# A nanobody at the surface of a DUF1007 family protein

The target is a DUF1007 family protein from Rhodobacterales.

Target sequence: MSHRFWGLLFVVMCLGGPAKAHPHVFVDARTGFIFGTDGQLEALRISWTYDEFTTLILFESLNLDFDGDGQFNDADRAAVIDGETNWDPEYKGDVYLEVAGQDYPLGRPEAAAVTLESNQVEVSFDLLMSQPVRIEGATAFLRLYDPVFFYAYAILPAKDPIALPEGCQAQIVPFEPNATENALQETLTALGREEAPTQENVGRLFSDEVRLTCG

Starting nanobody, numbered sequentially along the chain: EVQLVESGGGLVQPGGSLRLSCAASRFFSNTETLYWVRQAPGKGLEWVSEIDVKTGTTKYPDSVKGRFTISRDNAKNTLYLQMNSLRPEDTAVYYCAAIVKLPRRIGRIGWVIYRGQGTLVTVSS

In silico complex, binder last:
Amino acid sequence: MSHRFWGLLFVVMCLGGPAKAHPHVFVDARTGFIFGTDGQLEALRISWTYDEFTTLILFESLNLDFDGDGQFNDADRAAVIDGETNWDPEYKGDVYLEVAGQDYPLGRPEAAAVTLESNQVEVSFDLLMSQPVRIEGATAFLRLYDPVFFYAYAILPAKDPIALPEGCQAQIVPFEPNATENALQETLTALGREEAPTQENVGRLFSDEVRLTCG
Amino acid sequence: EVQLVESGGGLVQPGGSLRLSCAASRFFSNTETLYWVRQAPGKGLEWVSEIDVKTGTTKYPDSVKGRFTISRDNAKNTLYLQMNSLRPEDTAVYYCAAIVKLPRRIGRIGWVIYRGQGTLVTVSS
């Protein structure tokens, strides 16, 4: 009797462990695929746009000037770039690329830029492929997600799309839950916000993807 | 998880005072900074005060300096904004917010922002 109750309590705690790890930061993301002249995929262009509230707090956390003059100068841009792209060694920027069933490692941010429009900051950068890859005859899947689901990314159409090679198409496929994922999401919503999910890569389950096909 | 609930808003005459409270369910051990932010009708967000959790250092923009005071009571998990010499241009929804640092194993400068739903302050004759 005691072992059944003990085992049930343990299983319930493990199964119920999905935190109210509701996303705390919402990011509008835009993506681009950079091909070389030989037709191989060489890099990804990624941008992150934060809402006005997150932008304000980010600027305050970086000690940027808010005394009402609103000037966003080169030093401010450099501080934002450093804060958002000077990643720890293991961090992948919440950016994941899979080609023909293989996960492809990406480099660190290059060519970073920052703009400020309508009190929303946008940070963009390029991630080089560890090796250029030929997409023809395969599908590439690009996802943006935080494994612990504190950040949530909505993938939006690029404002200034990068031209794709002839025969290539990129399609945004929004997350659409099935019955199991709906139940998990409701469980996550019902839990306390400080509870971390015990399930690995829970953020992947709720991610948008971009499908790149060539040929 | 940190939940933030603002209270203490209301109607007050110019020259009056109000004290806003922000009740937190708990502070994370890695909370770095607490803020008050406001949004006047039809305007953008404006930072109005902050307090560094470790040092207790406070900052204010010129628009409220000398009139507003941020403080906290760790025993009650409560952040306060004392607003004195109120003016009609102080009319706004006031939000409290917190930056909580995420474990470094996952990332870039790792922080999460918590904010409340706001409390309305109206300064009017």

Every structure and binding effect here is computed rather than measured.

## CDR3 and the neighbouring face of the nanobody

Would you expect A97F and W111R, together in the binder's CDR3, to improve, impair or maintain binding?

They are predicted to impair it severely. In the starting design, A97 rests against target F53, while W111 contacts target L58 and makes a backbone hydrogen bond to Y151. The variant cannot be placed reliably on the target. Crowding at 97 or a charge replacing the aromatic ring at 111 could be responsible, but this trial cannot separate them. The start remains the parent sequence, the best design so far, on which each trial builds.

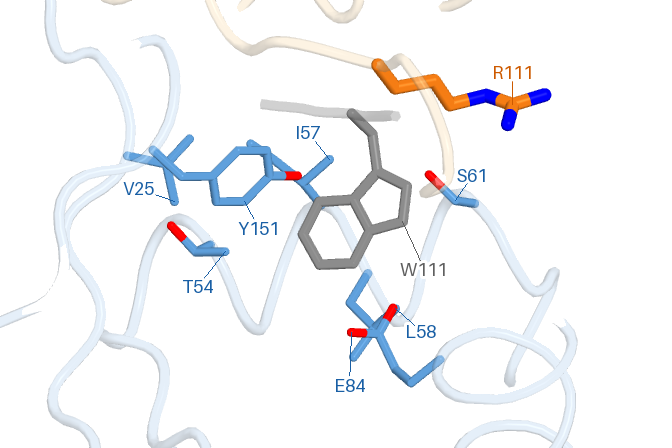
W111R near target I57, L58 and Y151, with the old side chain gray, the new one orange and target residues blue. These views use one predicted model apiece and draw its polar contacts as dashes; the description keeps to bonds found in a majority of the models.

True or false: a variant with R108L, V112I and I113F binds about as well as the parent sequence?

True, according to the prediction, and the substitutions are not kept. In CDR3, R108 lies against target W48, Y91 and Y151, whereas L108 meets L58 and forms backbone hydrogen bonds to E84 and Y151. I112 retains valine's contacts with target H24 and F150. F113 keeps target I57 but exchanges F53 and T54 for V25. Gains and losses may cancel.

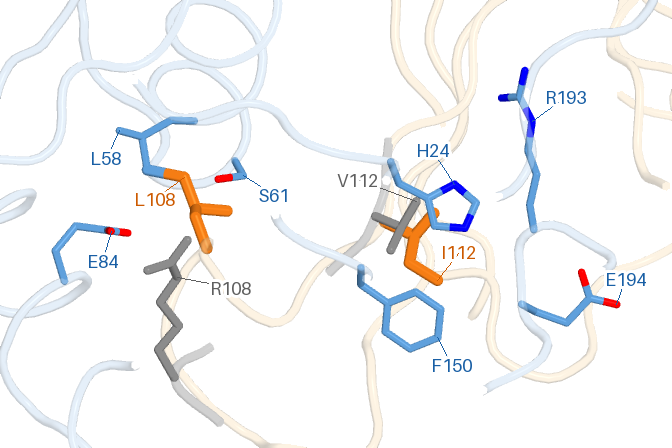
R108L and V112I near target H24, L58, E84 and F150, with the old binder overlaid on the new pose.

Is binding gained or reduced with Y35R?

Predicted binding is reduced, so tyrosine stays. This CDR1 residue lies against I57 and E60 on a target helix. Arginine might seem a good partner for the glutamate, but no dependable pose emerges. Its long, charged side chain may be hard to accommodate here.

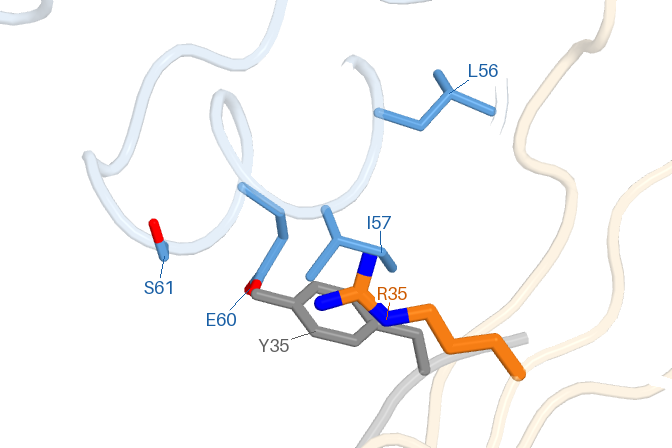
Y35R beside target L56, I57, E60 and S61.

## The CDR3 tip and the target's aromatic cluster

Is G107D likely to improve, impair or maintain binding?

It is expected to impair binding, and is dropped. The binder's glycine only grazes target D88 and Y91, and the variant's placement is uncertain. Adding a side chain may hinder the turn of the loop, and aspartate could also repel target D88.

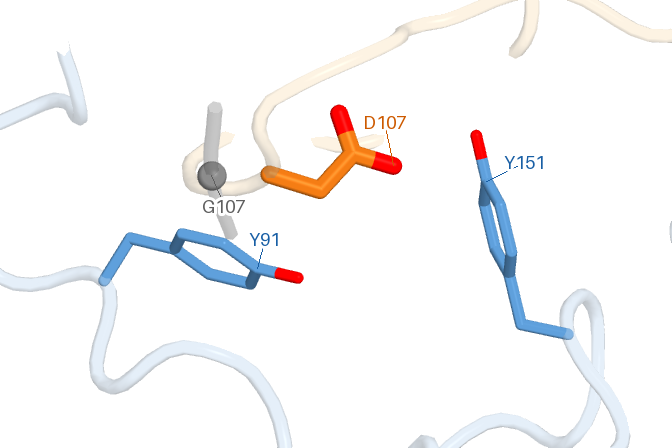
G107D near target Y91 and Y151.

Is it true that the R108P variant and the parent sequence bind about equally?

No, the variant is predicted to bind far better, and it becomes the parent sequence. Proline gives up arginine's hydrogen bond to target Y91, keeps W48 and Y151, and adds Y50 and Y153. Nearby, binder G107 gains a backbone hydrogen bond to target Y91, and binder W111 reaches target I57. Proline's compact, nonpolar ring plausibly suits this aromatic cluster while holding the loop in a useful shape.

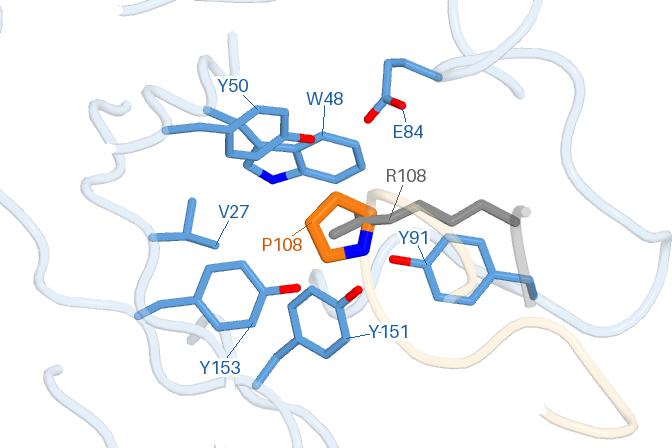
R108P among target W48, Y50, Y91, Y151 and Y153, with the old binder overlaid on the new pose.

## Along the target helix and its adjoining loops

Does A97Y bring a gain or a reduction in binding?

It brings a predicted reduction, so alanine stays at the base of CDR3. Both side chains touch target F53. With tyrosine, binder I113 loses target I57 and binder G107 loses its bond to target Y91, although salt bridges appear elsewhere. The larger ring probably disturbs a close fit against the helix.

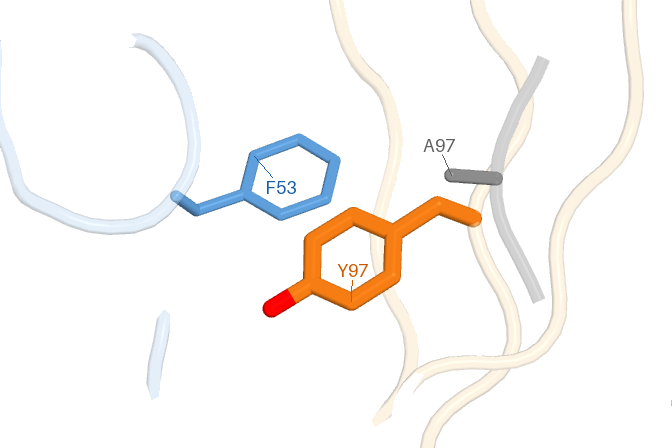
A97Y against target F53.

Would you estimate that K59H, W111L and V112S improve, impair or maintain binding?

Modelled binding is impaired, and the parent sequence stands. In CDR2, H59 lacks lysine's hydrogen bond to target N63. In CDR3, L111 keeps the backbone bond to target Y151 but loses tryptophan's packing against I57 and L58. S112 merely brushes target H24 and R193, where valine sits against H24 and F150. Each position gives something up, so none can be blamed alone.

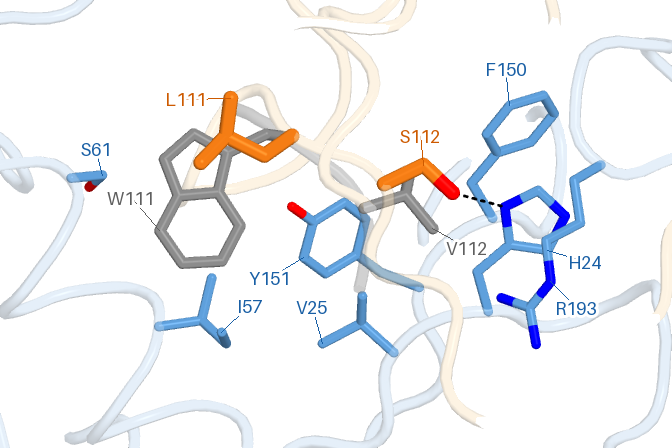
W111L and V112S near target H24, I57, F150 and Y151.

True or false: F28D with I109L leaves binding about where it is?

False: computed binding improves, and both substitutions enter the parent sequence. In CDR1, F28 touches target E194, while D28 has no steady partner. In CDR3, L109 keeps isoleucine's contacts with target Y50 and Y151 and adds L58. Binder I106 also gains target Y151, though binder L102 loses target F150. Leucine's different branching may fit this hydrophobic patch better, but its effect is not isolated.

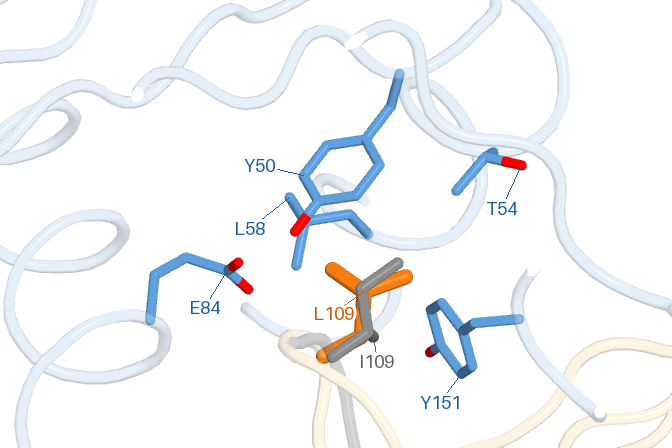
I109L among target Y50, L58 and Y151.

With I99R, is binding gained or reduced?

Neither: it is predicted to be about unchanged, and the parent sequence keeps isoleucine. Arginine at this CDR3 position preserves contact with target I57 and extends to S61. The hydrocarbon part of its side chain can apparently stand in for isoleucine.

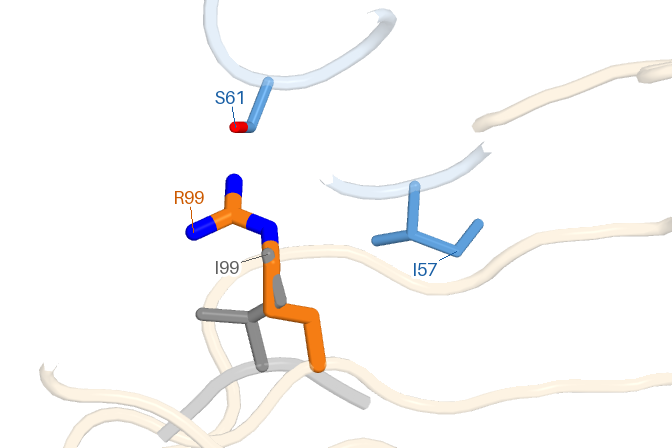
I99R beside target I57 and S61.

## The length of CDR3

Should A97W, G107V and L109M together improve, impair or maintain binding?

They are predicted to impair it greatly, and none is kept. In the parent sequence, A97 touches target F53, the G107 backbone bonds to target Y91, and L109 nestles among target Y50, L58 and Y151. The variant has no trustworthy pose to compare. Crowding by tryptophan would agree with the A97Y trial, though the other substitutions may contribute.

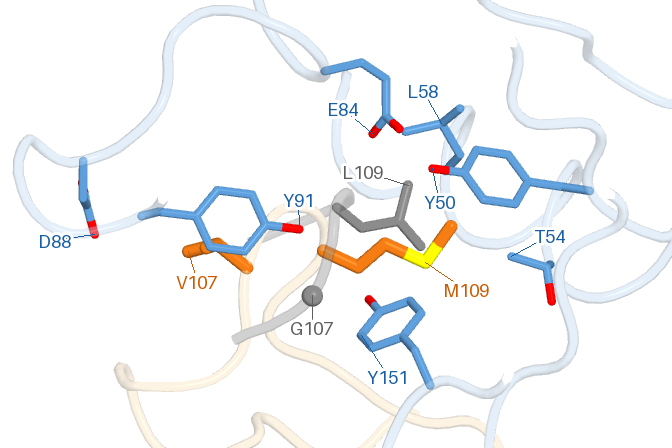
L109M and G107V near target Y50, L58, Y91 and Y151.

Does a variant with P108G and L109I bind about as well as the parent sequence?

No, it is modelled to bind worse and is set aside. P108 contacts target W48, Y151 and Y153, but glycine only skims G83 and Y91. I109 loses leucine's packing, retaining faint contact with target E84 and Y151, and the binder shifts. Glycine removes both a ring and a backbone restraint, which may loosen the loop, although the change at 109 could also matter.

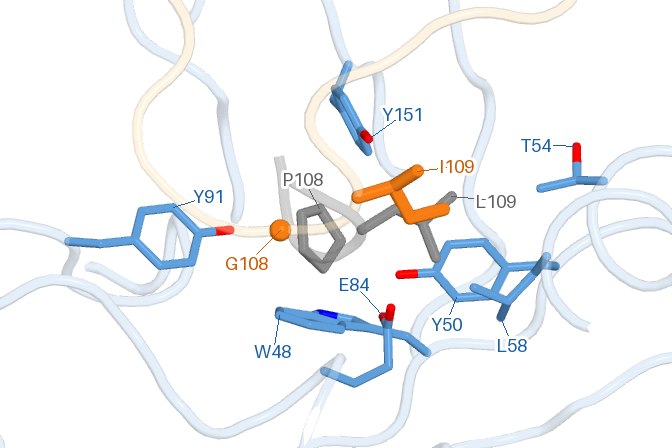
L109I and P108G near target W48, Y50, L58 and Y151.

Is binding gained or reduced when I99R, R105D and V112Y are combined?

Predicted binding is gained, and all three pass into the parent sequence. Y112 keeps valine's contacts with target H24 and F150 and also reaches R193. R99 makes only glancing contact with target I57 and S61. D105 loses arginine's hydrogen bond to the target G83 backbone and scarcely meets Y91. Meanwhile, target R193 gains a salt bridge with binder D28 and a backbone hydrogen bond with binder V2. The larger aromatic ring at 112 is a plausible contributor, but this trial does not isolate it.

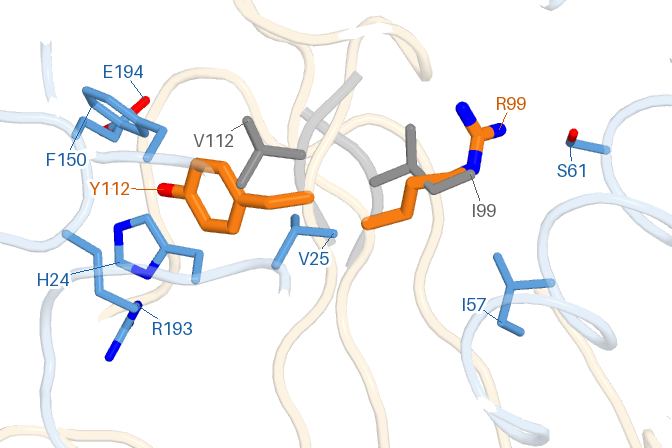
V112Y and I99R near target H24, I57, S61, F150 and R193.

Would you expect Y112R to improve, impair or maintain binding?

It sharply impairs computed binding, so tyrosine stays. Arginine retains target F150 but loses H24 and R193. The pose shifts, and binder V2 and D28 lose their respective hydrogen bond and packing with target R193. This suggests that an uncharged ring suits the site, whereas a positive charge may repel the target's arginine.

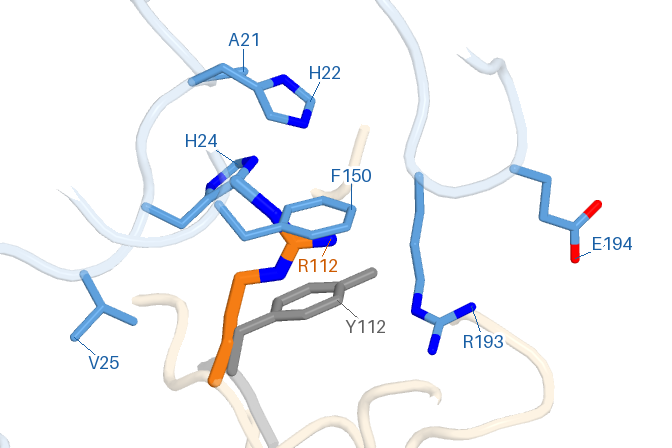
Y112R among target H24, F150, R193 and E194.

True or false: the I113M variant and the parent sequence bind about equally?

True, as predicted, and methionine is not carried forward. Both side chains lie against target F53 and I57. This part of the helix seems to accept hydrophobic partners of different shapes.

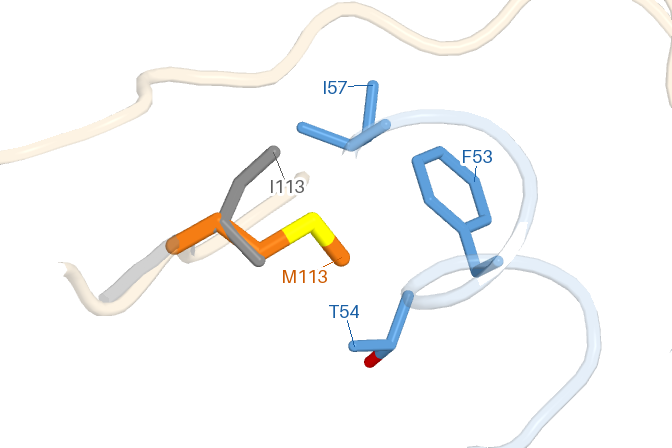
I113M against target F53, T54 and I57.

## CDR1 and the CDR3 tip

Do R26Q, N30K and Y35G in CDR1 bring a gain or a reduction in binding?

Neither: predicted binding is about the same, and the parent sequence stands. Q26 loses a marginal contact with target R193. K30 keeps the backbone hydrogen bond to target E194 but lacks asparagine's side-chain bond, and G35 gives up target I57. These contacts may be dispensable, or offset by new ones in CDR3, such as binder I106 against target Y151.

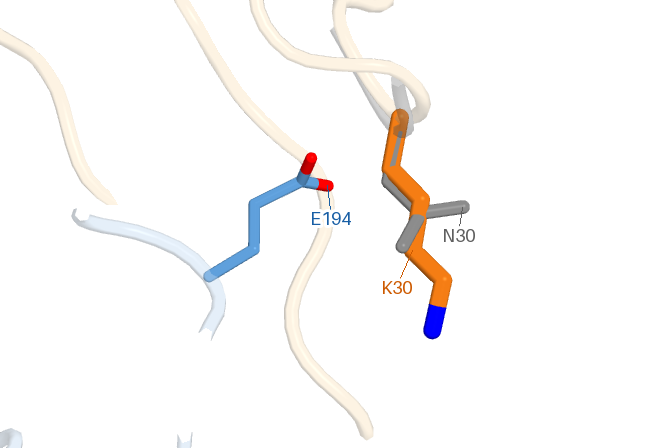
N30K beside target E194.

Is P108R likely to improve, impair or maintain binding?

It is expected to impair binding, so proline stays. Arginine keeps proline's contacts with target W48 and Y151, and adds hydrogen bonds to Y50, Y91 and Y153 and salt bridges with E84 and D94. The contacts alone do not explain the result. Burying a charge and freeing the backbone may cost more than those bonds return.

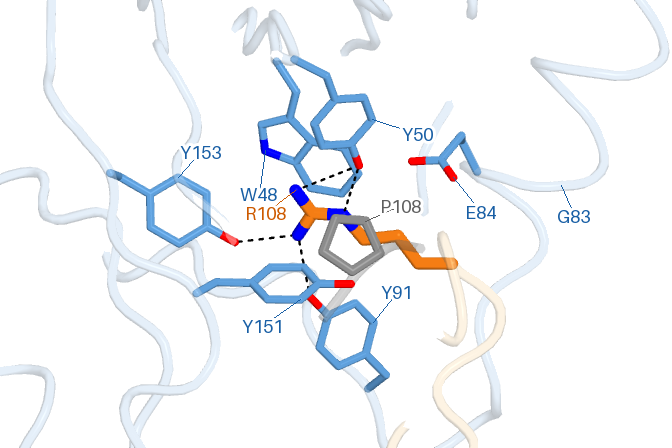
P108R among target W48, Y50, E84, Y91, Y151 and Y153.

Is it true that D28S, Y35H and G107L leave binding about equal to that of the parent sequence?

No, modelled binding is worse, and they are dropped. S28 trades aspartate's salt bridge with target R193 for a hydrogen bond to E194, while H35 still touches target I57. L107 presses against target Y151, which glycine only brushes, but binder R104 and I106 lose target D88 and V148, respectively. The missing salt bridge, a disturbed loop or both could be responsible.

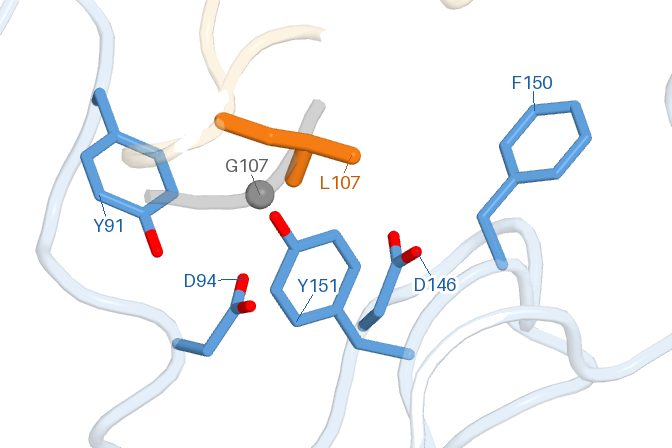
G107L near target Y91, D94 and Y151.

Is binding gained or reduced with L102M and P108W?

It is greatly reduced in the prediction, and neither is kept. M102 retains target F150 and adds Y151. W108 spreads beyond proline's partners to target V27, Y50, Y91 and Y153. However, binder L109 loses target L58 and its backbone bond to Y151, and binder I106 loses target V148. Tryptophan may fill the cluster at its neighbours' expense, though methionine's share is unknown.

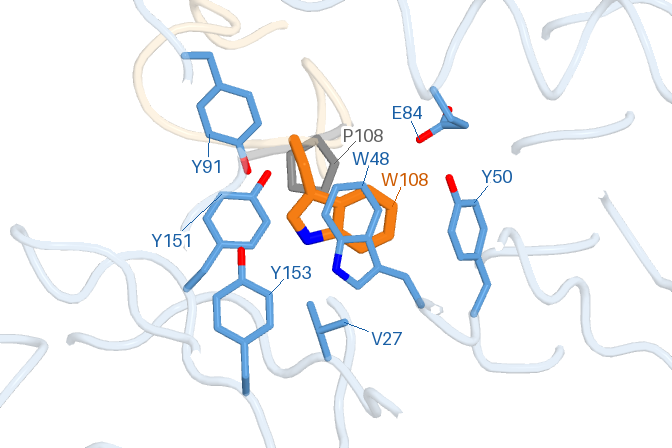
P108W among target V27, W48, Y50, Y91, Y151 and Y153.

## The whole interface

Which design ranks highest?

The variant carrying F28D, I99R, R105D, R108P, I109L and V112Y leads the series, with far better predicted binding than the start and a confidently modelled interface.

Its sequence is: EVQLVESGGGLVQPGGSLRLSCAASRFDSNTETLYWVRQAPGKGLEWVSEIDVKTGTTKYPDSVKGRFTISRDNAKNTLYLQMNSLRPEDTAVYYCAARVKLPRDIGPLGWYIYRGQGTLVTVSS

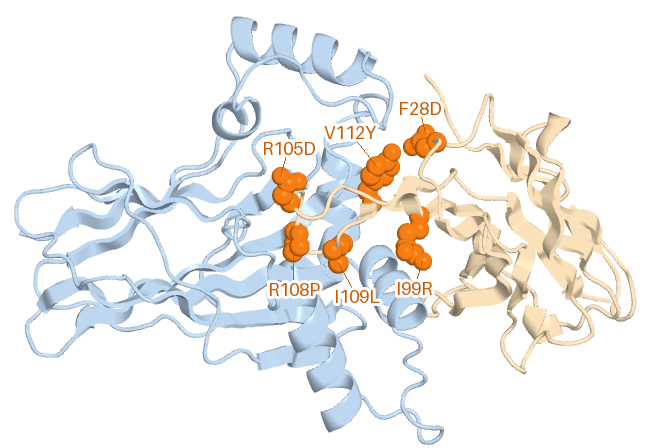
The final complex, with the target pale blue, the binder pale orange and side chains that differ from the start as orange spheres.

What does this target want from a binder?

The predictions favor a CDR3 that fits compact, nonpolar side chains against target W48, Y50, L58 and Y151. Proline at binder position 108 has the clearest support, outranking arginine even when arginine makes more bonds. Leucine at 109 appears to suit its site, though it is only tested alongside other substitutions. Glycine is favored at 107, since every variant replacing it fares worse.

Against target H24, F150 and R193, the predictions favor tyrosine at binder position 112 and strongly disfavor arginine. Binder D28 supplies a salt bridge to the same target arginine, although its separate value is untested.

Along the target helix from F53 to L58, they favor a small alanine at binder position 97, tryptophan at 111 on the evidence of combined substitutions, and a hydrophobic residue at 113. Binder position 99 accepts either isoleucine or arginine. Framework residues V37, L45 and W47 also cover this helix but are never varied.

The changes to avoid, by these predictions, are bulk at binder positions 97, 107 and 108 and arginine at 35 or 112. Extra contacts at one residue are a poor guide unless the surrounding loop keeps its fit.